The target was prefoldin subunit 4 from Gamasina.

Target sequence: MTQTLSSDEVNITVEDQLQINQFARHNQNLQELEAAIKAKNEEVQKLQDAADELMLGEDEDQIPYKMGDVFIDLPSDEIQGRLDADKEELERQISEYKDQIAQLKARMTELKTTLYGKFGSNINLEA

Starting minibinder: PSRAERIAMQKETILRLKDETSEASGGKSDNALAISFQFLDASENEEALAALIADLEEMLKEAQ

Backbone model:
């Protein structure tokens, strides 16, 4: 009984499919982390712009500050502290995400080496 | 069912899950799905196809 041409050209084991799935999942996670960092960097820039604007008018006693959907009158110094704390937290999260990206890239490189070694030009891992 | 019938049913299930996952993610999973599906047509390994089904079910759950 002859095997089909497809079976003879590409033999996919469970382990092979699992490694391909792992690479696909890491690739999606990487894209999500990169999008999240971009969004957080945009937020950091908004906070910096607000802090710069507040510094130019620092003499004001009470300044409307948006918290969620409401405005609360706060002293300029307190708003500066809140903006700084928010910026620092975002920067910490960005740093954590960059560490996760480095780990994902290392795992993806390892999987690329293994899968390209097994399948050569029959597999495409460039997304 | 015969082995060929089981494999055909698995591939039908995989294609349905692919469409559902793509729709649930708004297309954001499409590159990952394309990577996972590269050998779908050629695969005759029931265990490998079952692993792909399980992964797709998890991806769909996460997208919802």
């Amino acid at each position: 009984m002859t095997q089909t041409l497809s079976s003879d050209e590409v033999n996919i084991t469970v382990e092979d499919q699992l490694q391909i799935n792992q690479f696909a999942r890491h690739n999606q996670n990487l894209q999500e982390l990169e999008a999240a960092i971009k969004a957080k960097n945009e937020e950091v820039q908004k906070l910096q712009d607000a802090a710069d604007e507040l510094m130019l008018g620092e003499d004001e006693d009470q300044i409307p500050y948006k918290m969620g959907d409401v405005f609360i009158d706060l002293p300029s110094d307190e708003i500066q502290g809140r903006l700084d704390a928010d910026k620092e937290e975002l920067e910490r999260q960005i740093s954590e995400y960059k560490d996760q990206i480095a780990q994902l890239k290392a795992r993806m490189t390892e999987l690329k080496t293994t899968l390209y070694g097994k399948f050569g030009s029959n597999i495409n891992l460039e997304a | 069912p015969s082995r060929a019938e089981r494999i055909a049913m698995q591939k039908e299930t995989i294609l349905r899950l692919k469409d559902e996952t793509s729709e649930a993610s708004g297309g954001k999973s499409d590159n990952a799905l394309a990577i996972s599906f590269q050998f779908l047509d050629a695969s005759e390994n029931e265990e490998a196809l079952a692993a792909l089904i399980a992964d797709l079910e998890e991806m769909l759950k996460e997208a919802q």

All structures and binding outcomes here were predicted by computer, and none was measured.

The first design changed the binder's Phe39 to Met and Glu44 to Arg. Phe39, in helix 2, had packed against the target's Ile12, Ile20, Phe119, Asn122 and Ile123, while Glu44, in a loop, had no steady partner. The predicted effect on binding was strongly unfavorable, and no reliable bound arrangement emerged. A flexible methionine may have filled this largely hydrophobic pocket less well than a flat ring, although the charge reversal could also have mattered. The starting design was kept.

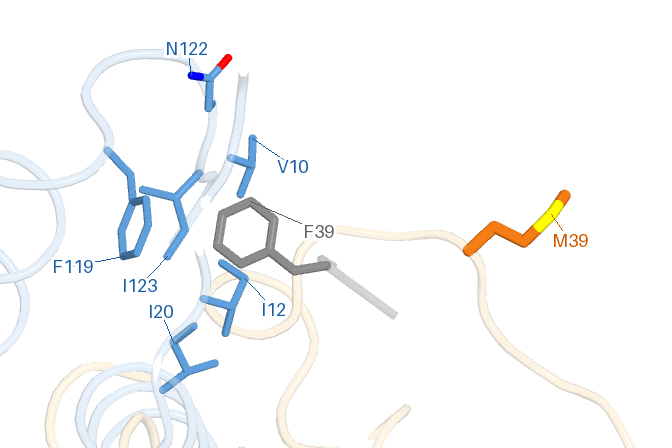
Phe39 to Met, laid onto the earlier pose near target Ile12, Ile20 and Phe119, with the old side chain gray, the new one orange and target residues blue. Throughout, dashed lines are the polar contacts of just the one model drawn; only those that persist from model to model count as bonds in the text.

Next came two helix 2 mutations, Ile35 to Tyr and Gln38 to Tyr. Ile35 had rested on the target's Phe23, Ala24 and Asn27, and Gln38 had packed on its Asn124 and hydrogen-bonded to that residue's backbone. Against the best design so far, the pair likely lost on binding and was dropped. Both tyrosines kept the old contacts, with Tyr35 also reaching target Leu125 and Tyr38 reaching Asn122 and Ile123. The contacts did not explain the loss, a reminder that touching more need not mean fitting better.

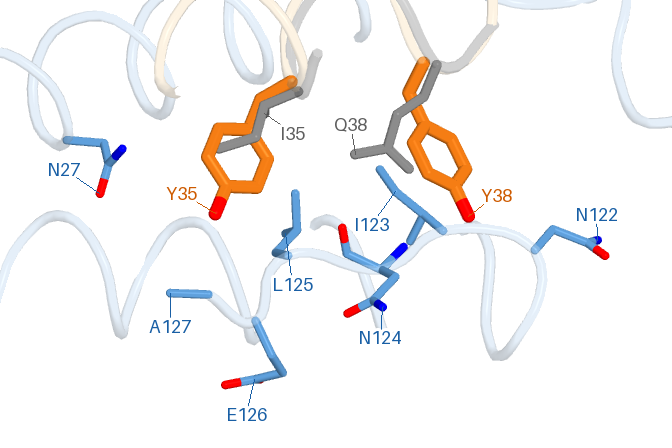
Ile35 to Tyr and Gln38 to Tyr, with target Asn27, Asn122, Ile123, Asn124 and Leu125.

The third design combined Ile35 to Val with Ala48 to Glu. Ile35 had covered target Phe23, Ala24 and Asn27, while Ala48, in helix 3, had only grazed target Ile12, Thr13, Val14 and Gln17. With these mutations, predicted binding appeared greatly diminished, and the binder could not be placed with confidence. Valine may have left a gap, or glutamate may have forced a charge into a tight, partly nonpolar space.

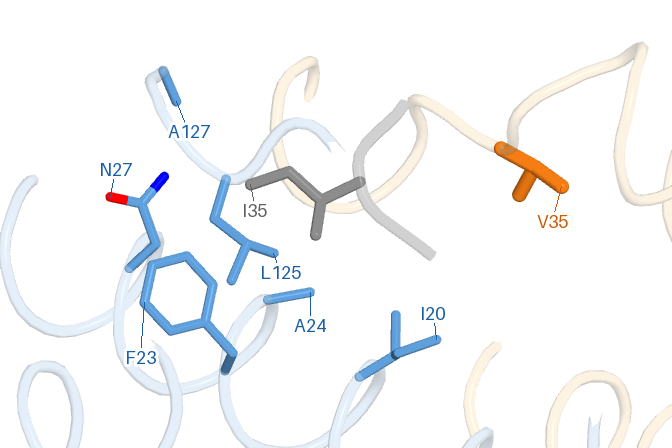
Ile35 to Val, laid onto the earlier pose beside target Phe23, Ala24 and Asn27.

Phe39 to Tyr was then paired with Glu44 to Leu. The phenylalanine had occupied the target pocket lined by Ile12, Ile20 and Phe119, and the glutamate had made no lasting contact. This variant was predicted to associate less readily than the best design so far. Tyr39 gained packing on target Leu5 and Val10 and a hydrogen bond to the Asn122 backbone, but lost its packing on Phe119 and Asn122. Leu44 found no partner. The added hydroxyl may have shifted the ring from its preferred seat.

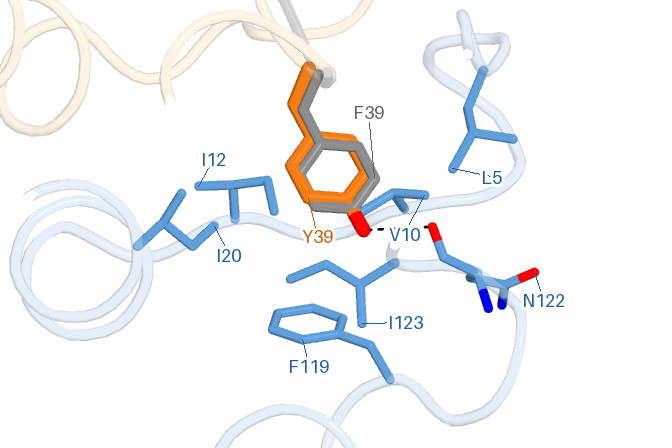
Phe39 to Tyr among target Leu5, Val10, Ile12, Ile20, Phe119, Asn122 and Ile123.

The fifth design carried Ser36 to Glu and Ala48 to Asn. Ser36, in helix 2, had hydrogen-bonded to target Asn21 and, through its own backbone, to target Gln17. Ala48 had lain lightly against the target around Val14. The computed bottom line was much poorer binding, with no dependable complex. Burying a charge at position 36 could have been costly, as could crowding position 48 with a larger polar group.

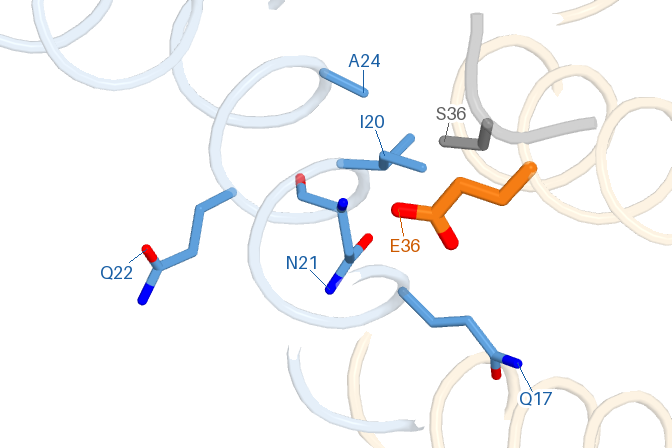
Ser36 to Glu, with target Gln17, Ile20, Asn21 and Ala24.

Ser36 to Gln and Phe39 to Pro followed, replacing the serine bonded to target Gln17 and Asn21 and the ring in the target's hydrophobic pocket. Their predicted effect on binding was severely unfavorable, and the binder's position became uncertain. Proline was the likelier culprit, since it removes the ring and lacks the backbone NH needed to continue a helix.

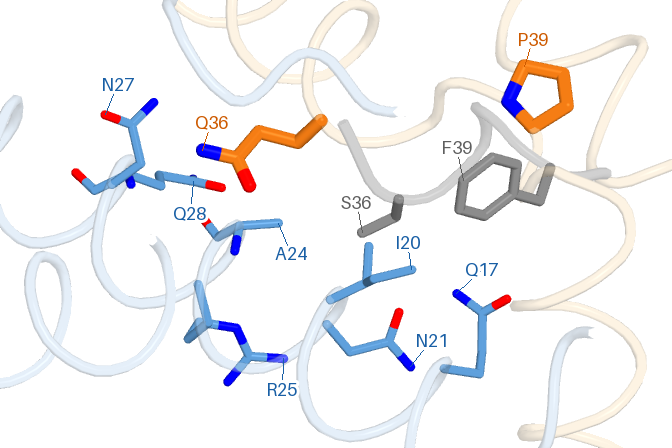
Phe39 to Pro and Ser36 to Gln, laid onto the earlier pose near target Gln17, Ile20, Asn21 and Ala24.

The seventh design introduced Ala42 to Val in helix 2 and Glu57 to Lys in helix 3. Neither original residue had touched the target consistently. Against the best design so far, it likely tied on binding and was not adopted. Val42 packed on target Val10, while Lys57 stayed out of contact. A small hydrophobic contact at the rim apparently added little.

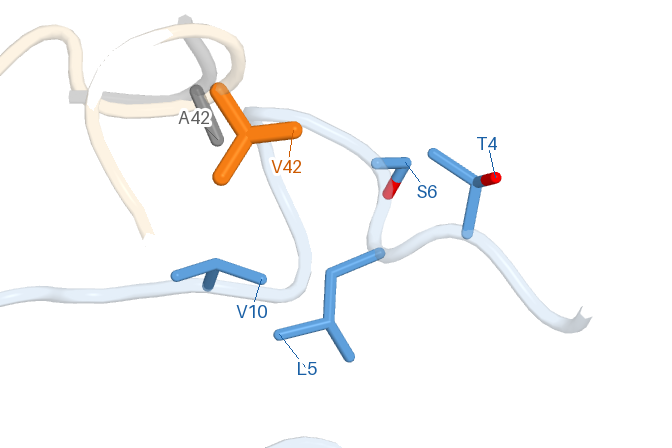
Ala42 to Val, with target Thr4, Leu5, Ser6 and Val10.

Ala51 to Pro and Glu58 to Asp both fell in helix 3. Ala51 had brushed target Leu18 and Asn21, and Glu58 had brushed target Arg25. In their presence, modelled binding appeared sharply diminished, leaving no trustworthy pose. Proline may have distorted the helix that presents the binder's Leu52 and Asp55, and aspartate also favors helices less than glutamate does.

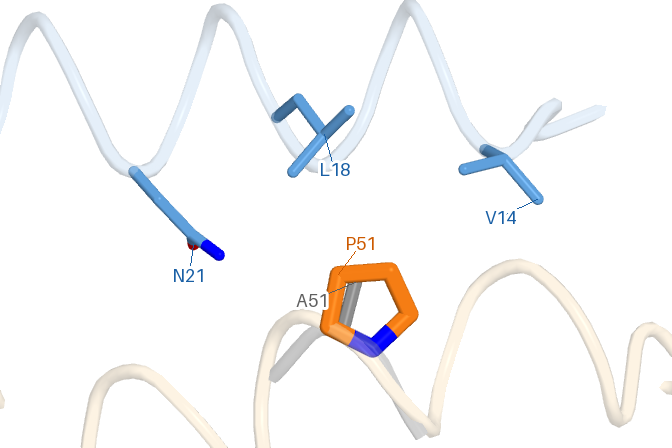
Ala51 to Pro, laid onto the earlier pose beside target Val14, Leu18 and Asn21.

The ninth design changed Ser29 to Leu and Ser43 to Asn. Ser29, in helix 2, had hydrogen-bonded to target Gln28, and Ser43, in the loop after that helix, had scarcely reached target Ile12. The variant was predicted to associate more readily and became the best design so far, carrying both mutations forward. Leu29 now packed on Gln28 and Asn43 on Ile12. An exposed hydrogen bond competes with water, so trading it for packing may have helped, though either mutation could have supplied the gain.

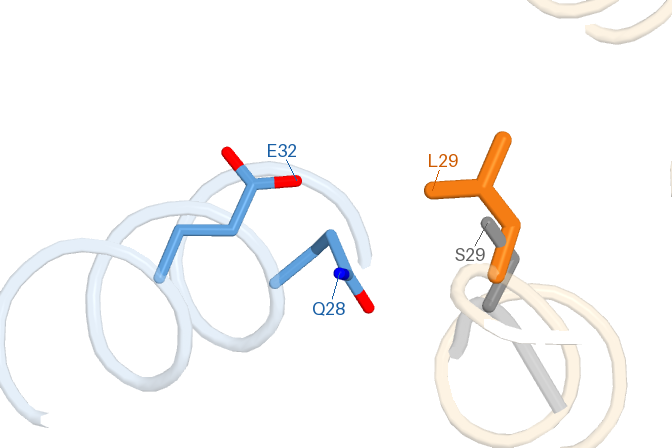
Ser29 to Leu, with target Gln28 and Glu32.

On this new background, Ser36 to Gln was combined with Asn43 to Ser. Ser36 had bonded to target Gln17 and Asn21, and Asn43 had leaned on target Ile12. The bottom line was essentially unchanged predicted binding, so neither mutation was kept. Gln36 preserved both hydrogen bonds and added packing on target Ala24, while Ser43 largely let go of Ile12. Either both effects were small or they cancelled. The tolerance of Gln36 pointed further toward proline as the trouble in the sixth design.

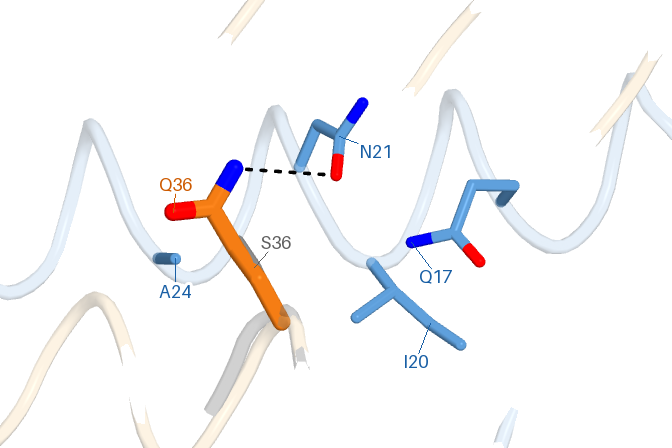
Ser36 to Gln, with target Gln17, Ile20, Asn21 and Ala24.

Asn31 to Tyr and Asn45 to His came next. Asn31, in helix 2, had only skimmed target Gln31, while the loop residue Asn45 had hydrogen-bonded to the backbone of target Ile12. The predicted effect on binding was unfavorable. His45 kept that bond, Tyr31 lightly touched target Asn27 and Gln31, and the binder's Ala42 gained packing on target Ser7. Nothing in these contacts accounted for the decline.

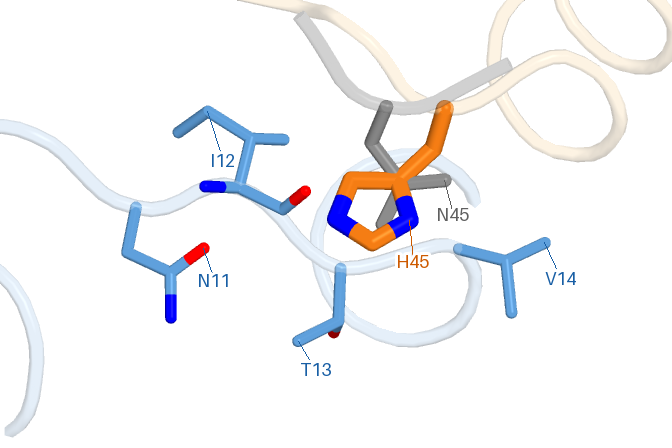
Asn45 to His, with target Asn11, Ile12, Thr13 and Val14.

The twelfth design made Ala32 to Ser and Ala48 to Asp. Ala32, in helix 2, had packed on target Ala24, and Ala48 had sat just within reach of target Ile12, Thr13, Val14 and Gln17. Against the best design so far, it likely lost heavily on binding. The binder adopted a different pose, with Ser32 only grazing target Asn21 and Ala24, and Asp48 packing on Val14. Both sites may have needed small nonpolar side chains. Glu, Asn and Asp at position 48 had now all accompanied large predicted losses, though always with a second mutation.

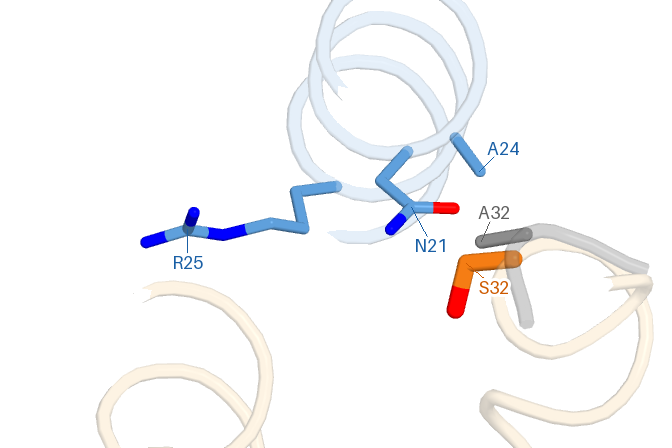
Ala32 to Ser, with the old binder laid onto the new pose near target Asn21, Ala24 and Arg25.

Phe39 to Pro was then joined by Asn45 to Gln. In the best design so far, Phe39 had contacted target Val10, Ile12, Ile20, Phe119, Asn122 and Ile123, and Asn45 had bonded to the Ile12 backbone. With this pair, predicted binding appeared drastically diminished, and no convincing complex formed. An emptied pocket and a disturbed helix would have explained this without any contribution from the longer amide at position 45.

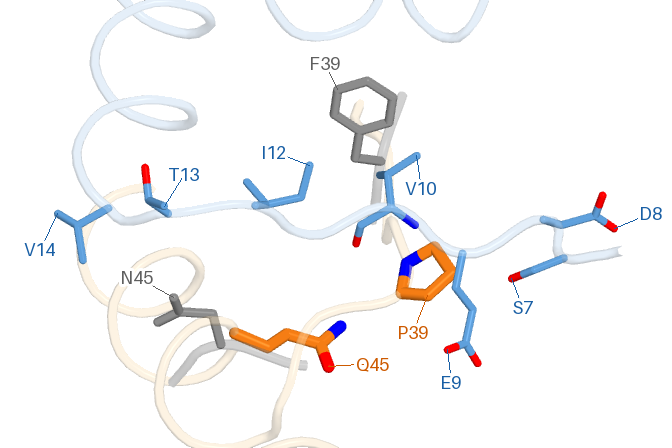
Phe39 to Pro and Asn45 to Gln, laid onto the earlier pose near target Val10, Ile12 and Val14.

The fourteenth design paired Ala42 to Arg with Met59 to Asp. Ala42 had made glancing contact with target Asp8 and Val10, as had Met59, in helix 3, with target Arg25. It was predicted to associate about as readily as the best design so far, which stayed in place. Arg42 packed on Asp8 and Val10, and Asp59 formed a salt bridge with Arg25, but the binder's Glu62 lost its own bridge to that arginine. Binder Asp55 also exchanged packing on target Asn21 for a hydrogen bond. One salt bridge had seemingly just replaced another.

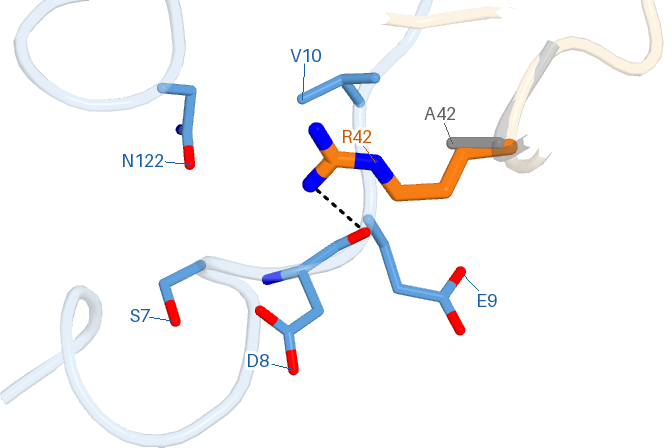
Ala42 to Arg, with target Ser7, Asp8, Glu9, Val10 and Asn122.

Gln38 to Tyr returned alongside Leu52 to Lys. Gln38 had engaged target Asn124, and Leu52, in helix 3, had packed on target Gln17. The predicted bottom line was far poorer binding, without a credible pose. Tyr38 had allowed a bound arrangement in the second design, so suspicion fell more on Lys52, which may have put a charge where leucine supported both the interface and the binder's fold.

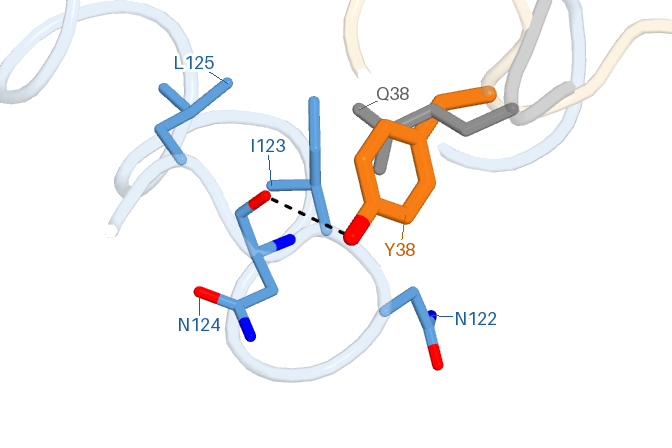
Gln38 to Tyr, with target Asn122, Ile123, Asn124 and Leu125.

The sixteenth design had Asn31 to Thr and Glu62 to Asp. Asn31 had been marginally in touch with target Gln31, and Glu62, late in helix 3, had formed a salt bridge with target Arg25. The predicted effect on binding was negligible, and neither mutation was retained. Thr31 brushed target Asn27 and Gln31, while the shorter Asp62 hardly reached Arg25. That peripheral salt bridge was probably worth little.

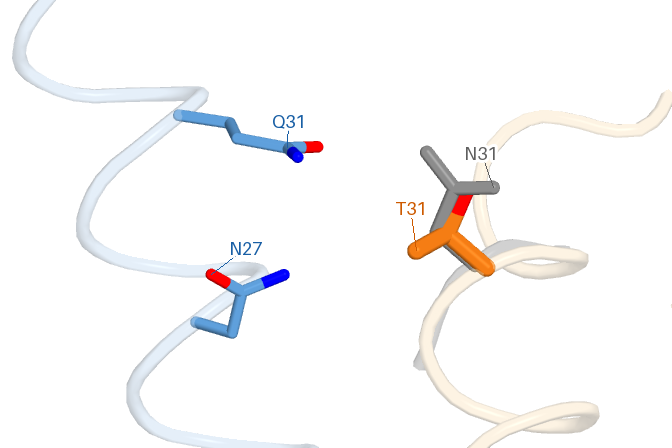
Asn31 to Thr, with target Asn27 and Gln31.

Leu29 to Phe was tried with Phe39 to Pro. Leu29 had lain against target Gln28, and Phe39 had filled the pocket between target Ile12, Ile20 and Phe119. Against the best design so far, the combination likely lost by a wide margin, with no settled binding position. Every design containing Pro39 had behaved this way, so little could be learned about Phe29.

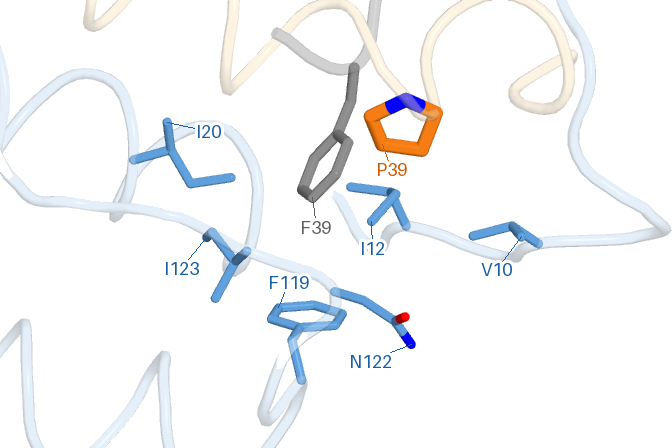
Phe39 to Pro, with target Val10, Ile12, Ile20, Phe119, Asn122 and Ile123.

The eighteenth design changed the binder's Thr21 to Ile and Ser36 to Met. Thr21, in helix 1, had no regular target contact, while Ser36 had hydrogen-bonded to target Gln17 and Asn21. With these mutations, predicted binding appeared enhanced, and both were kept. Met36 retained the backbone bond to Gln17 and packed on target Asn21 and Ala24. Binder Asp55 gained a hydrogen bond to Asn21 but lost its salt bridge with target Arg25, and binder Glu47 lost its packing on target Val14. Methionine may have covered the target helix better than serine or the more polar glutamine. Ile21 made no steady contact but could have helped through the binder's fold.

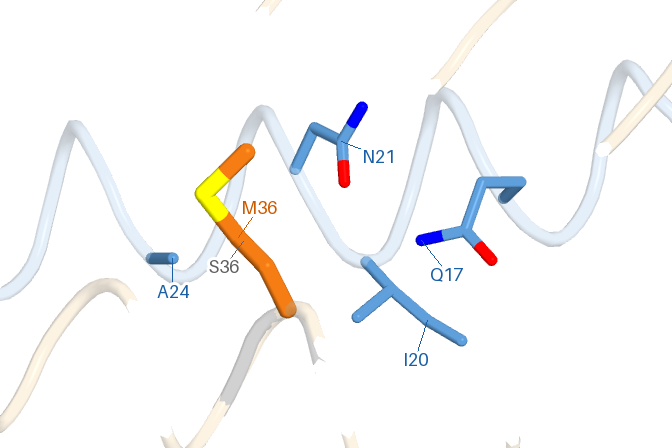
Ser36 to Met, with target Gln17, Ile20, Asn21 and Ala24.

This was the best design overall, carrying Thr21 to Ile, Ser29 to Leu, Ser36 to Met and Ser43 to Asn. It was predicted to bind far better than the starting design, with a confidently modelled interface.

Final sequence: PSRAERIAMQKETILRLKDEISEASGGKLDNALAIMFQFLDANENEEALAALIADLEEMLKEAQ

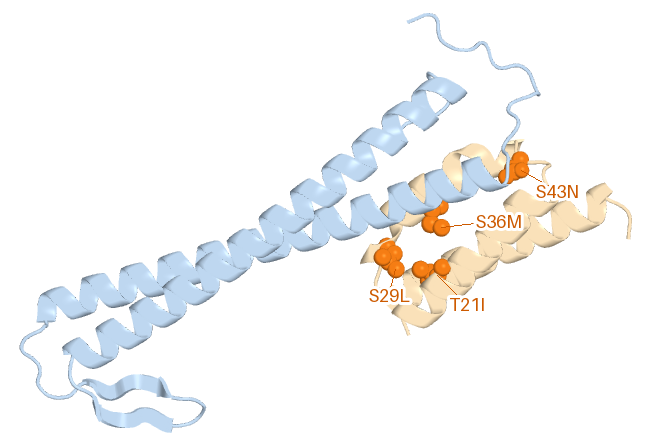
The whole final complex, with the target pale blue, the binder pale orange and the side chains that differ from the start as orange spheres.

The predictions favored a binder anchored by Phe39 in the target pocket formed by Val10, Ile12, Ile20, Phe119, Asn122 and Ile123. Along the target helix, they favored nonpolar side chains, with Leu29 on Gln28, Ala32 on Ala24, Ile35 on Phe23 and Ala24, Met36 on Asn21 and Ala24, a small Ala48 on Val14, and Leu52 on Gln17. Polar binder residues completed the interface, with Gln38 and Asn45 bonding to the target backbone at Asn124 and Ile12, Asp55 bonding to target Asn21, and Asn43 resting on target Ile12. Rim contacts from position 42 and salt bridges to target Arg25 seemed to matter less.

Because mutations came in pairs, each preference remained an inference. Taken together, the predictions argued against replacing Phe39, putting proline in either contacting helix, adding tyrosine at positions 35 and 38, or placing polar or charged side chains at binder positions 32, 48 and 52.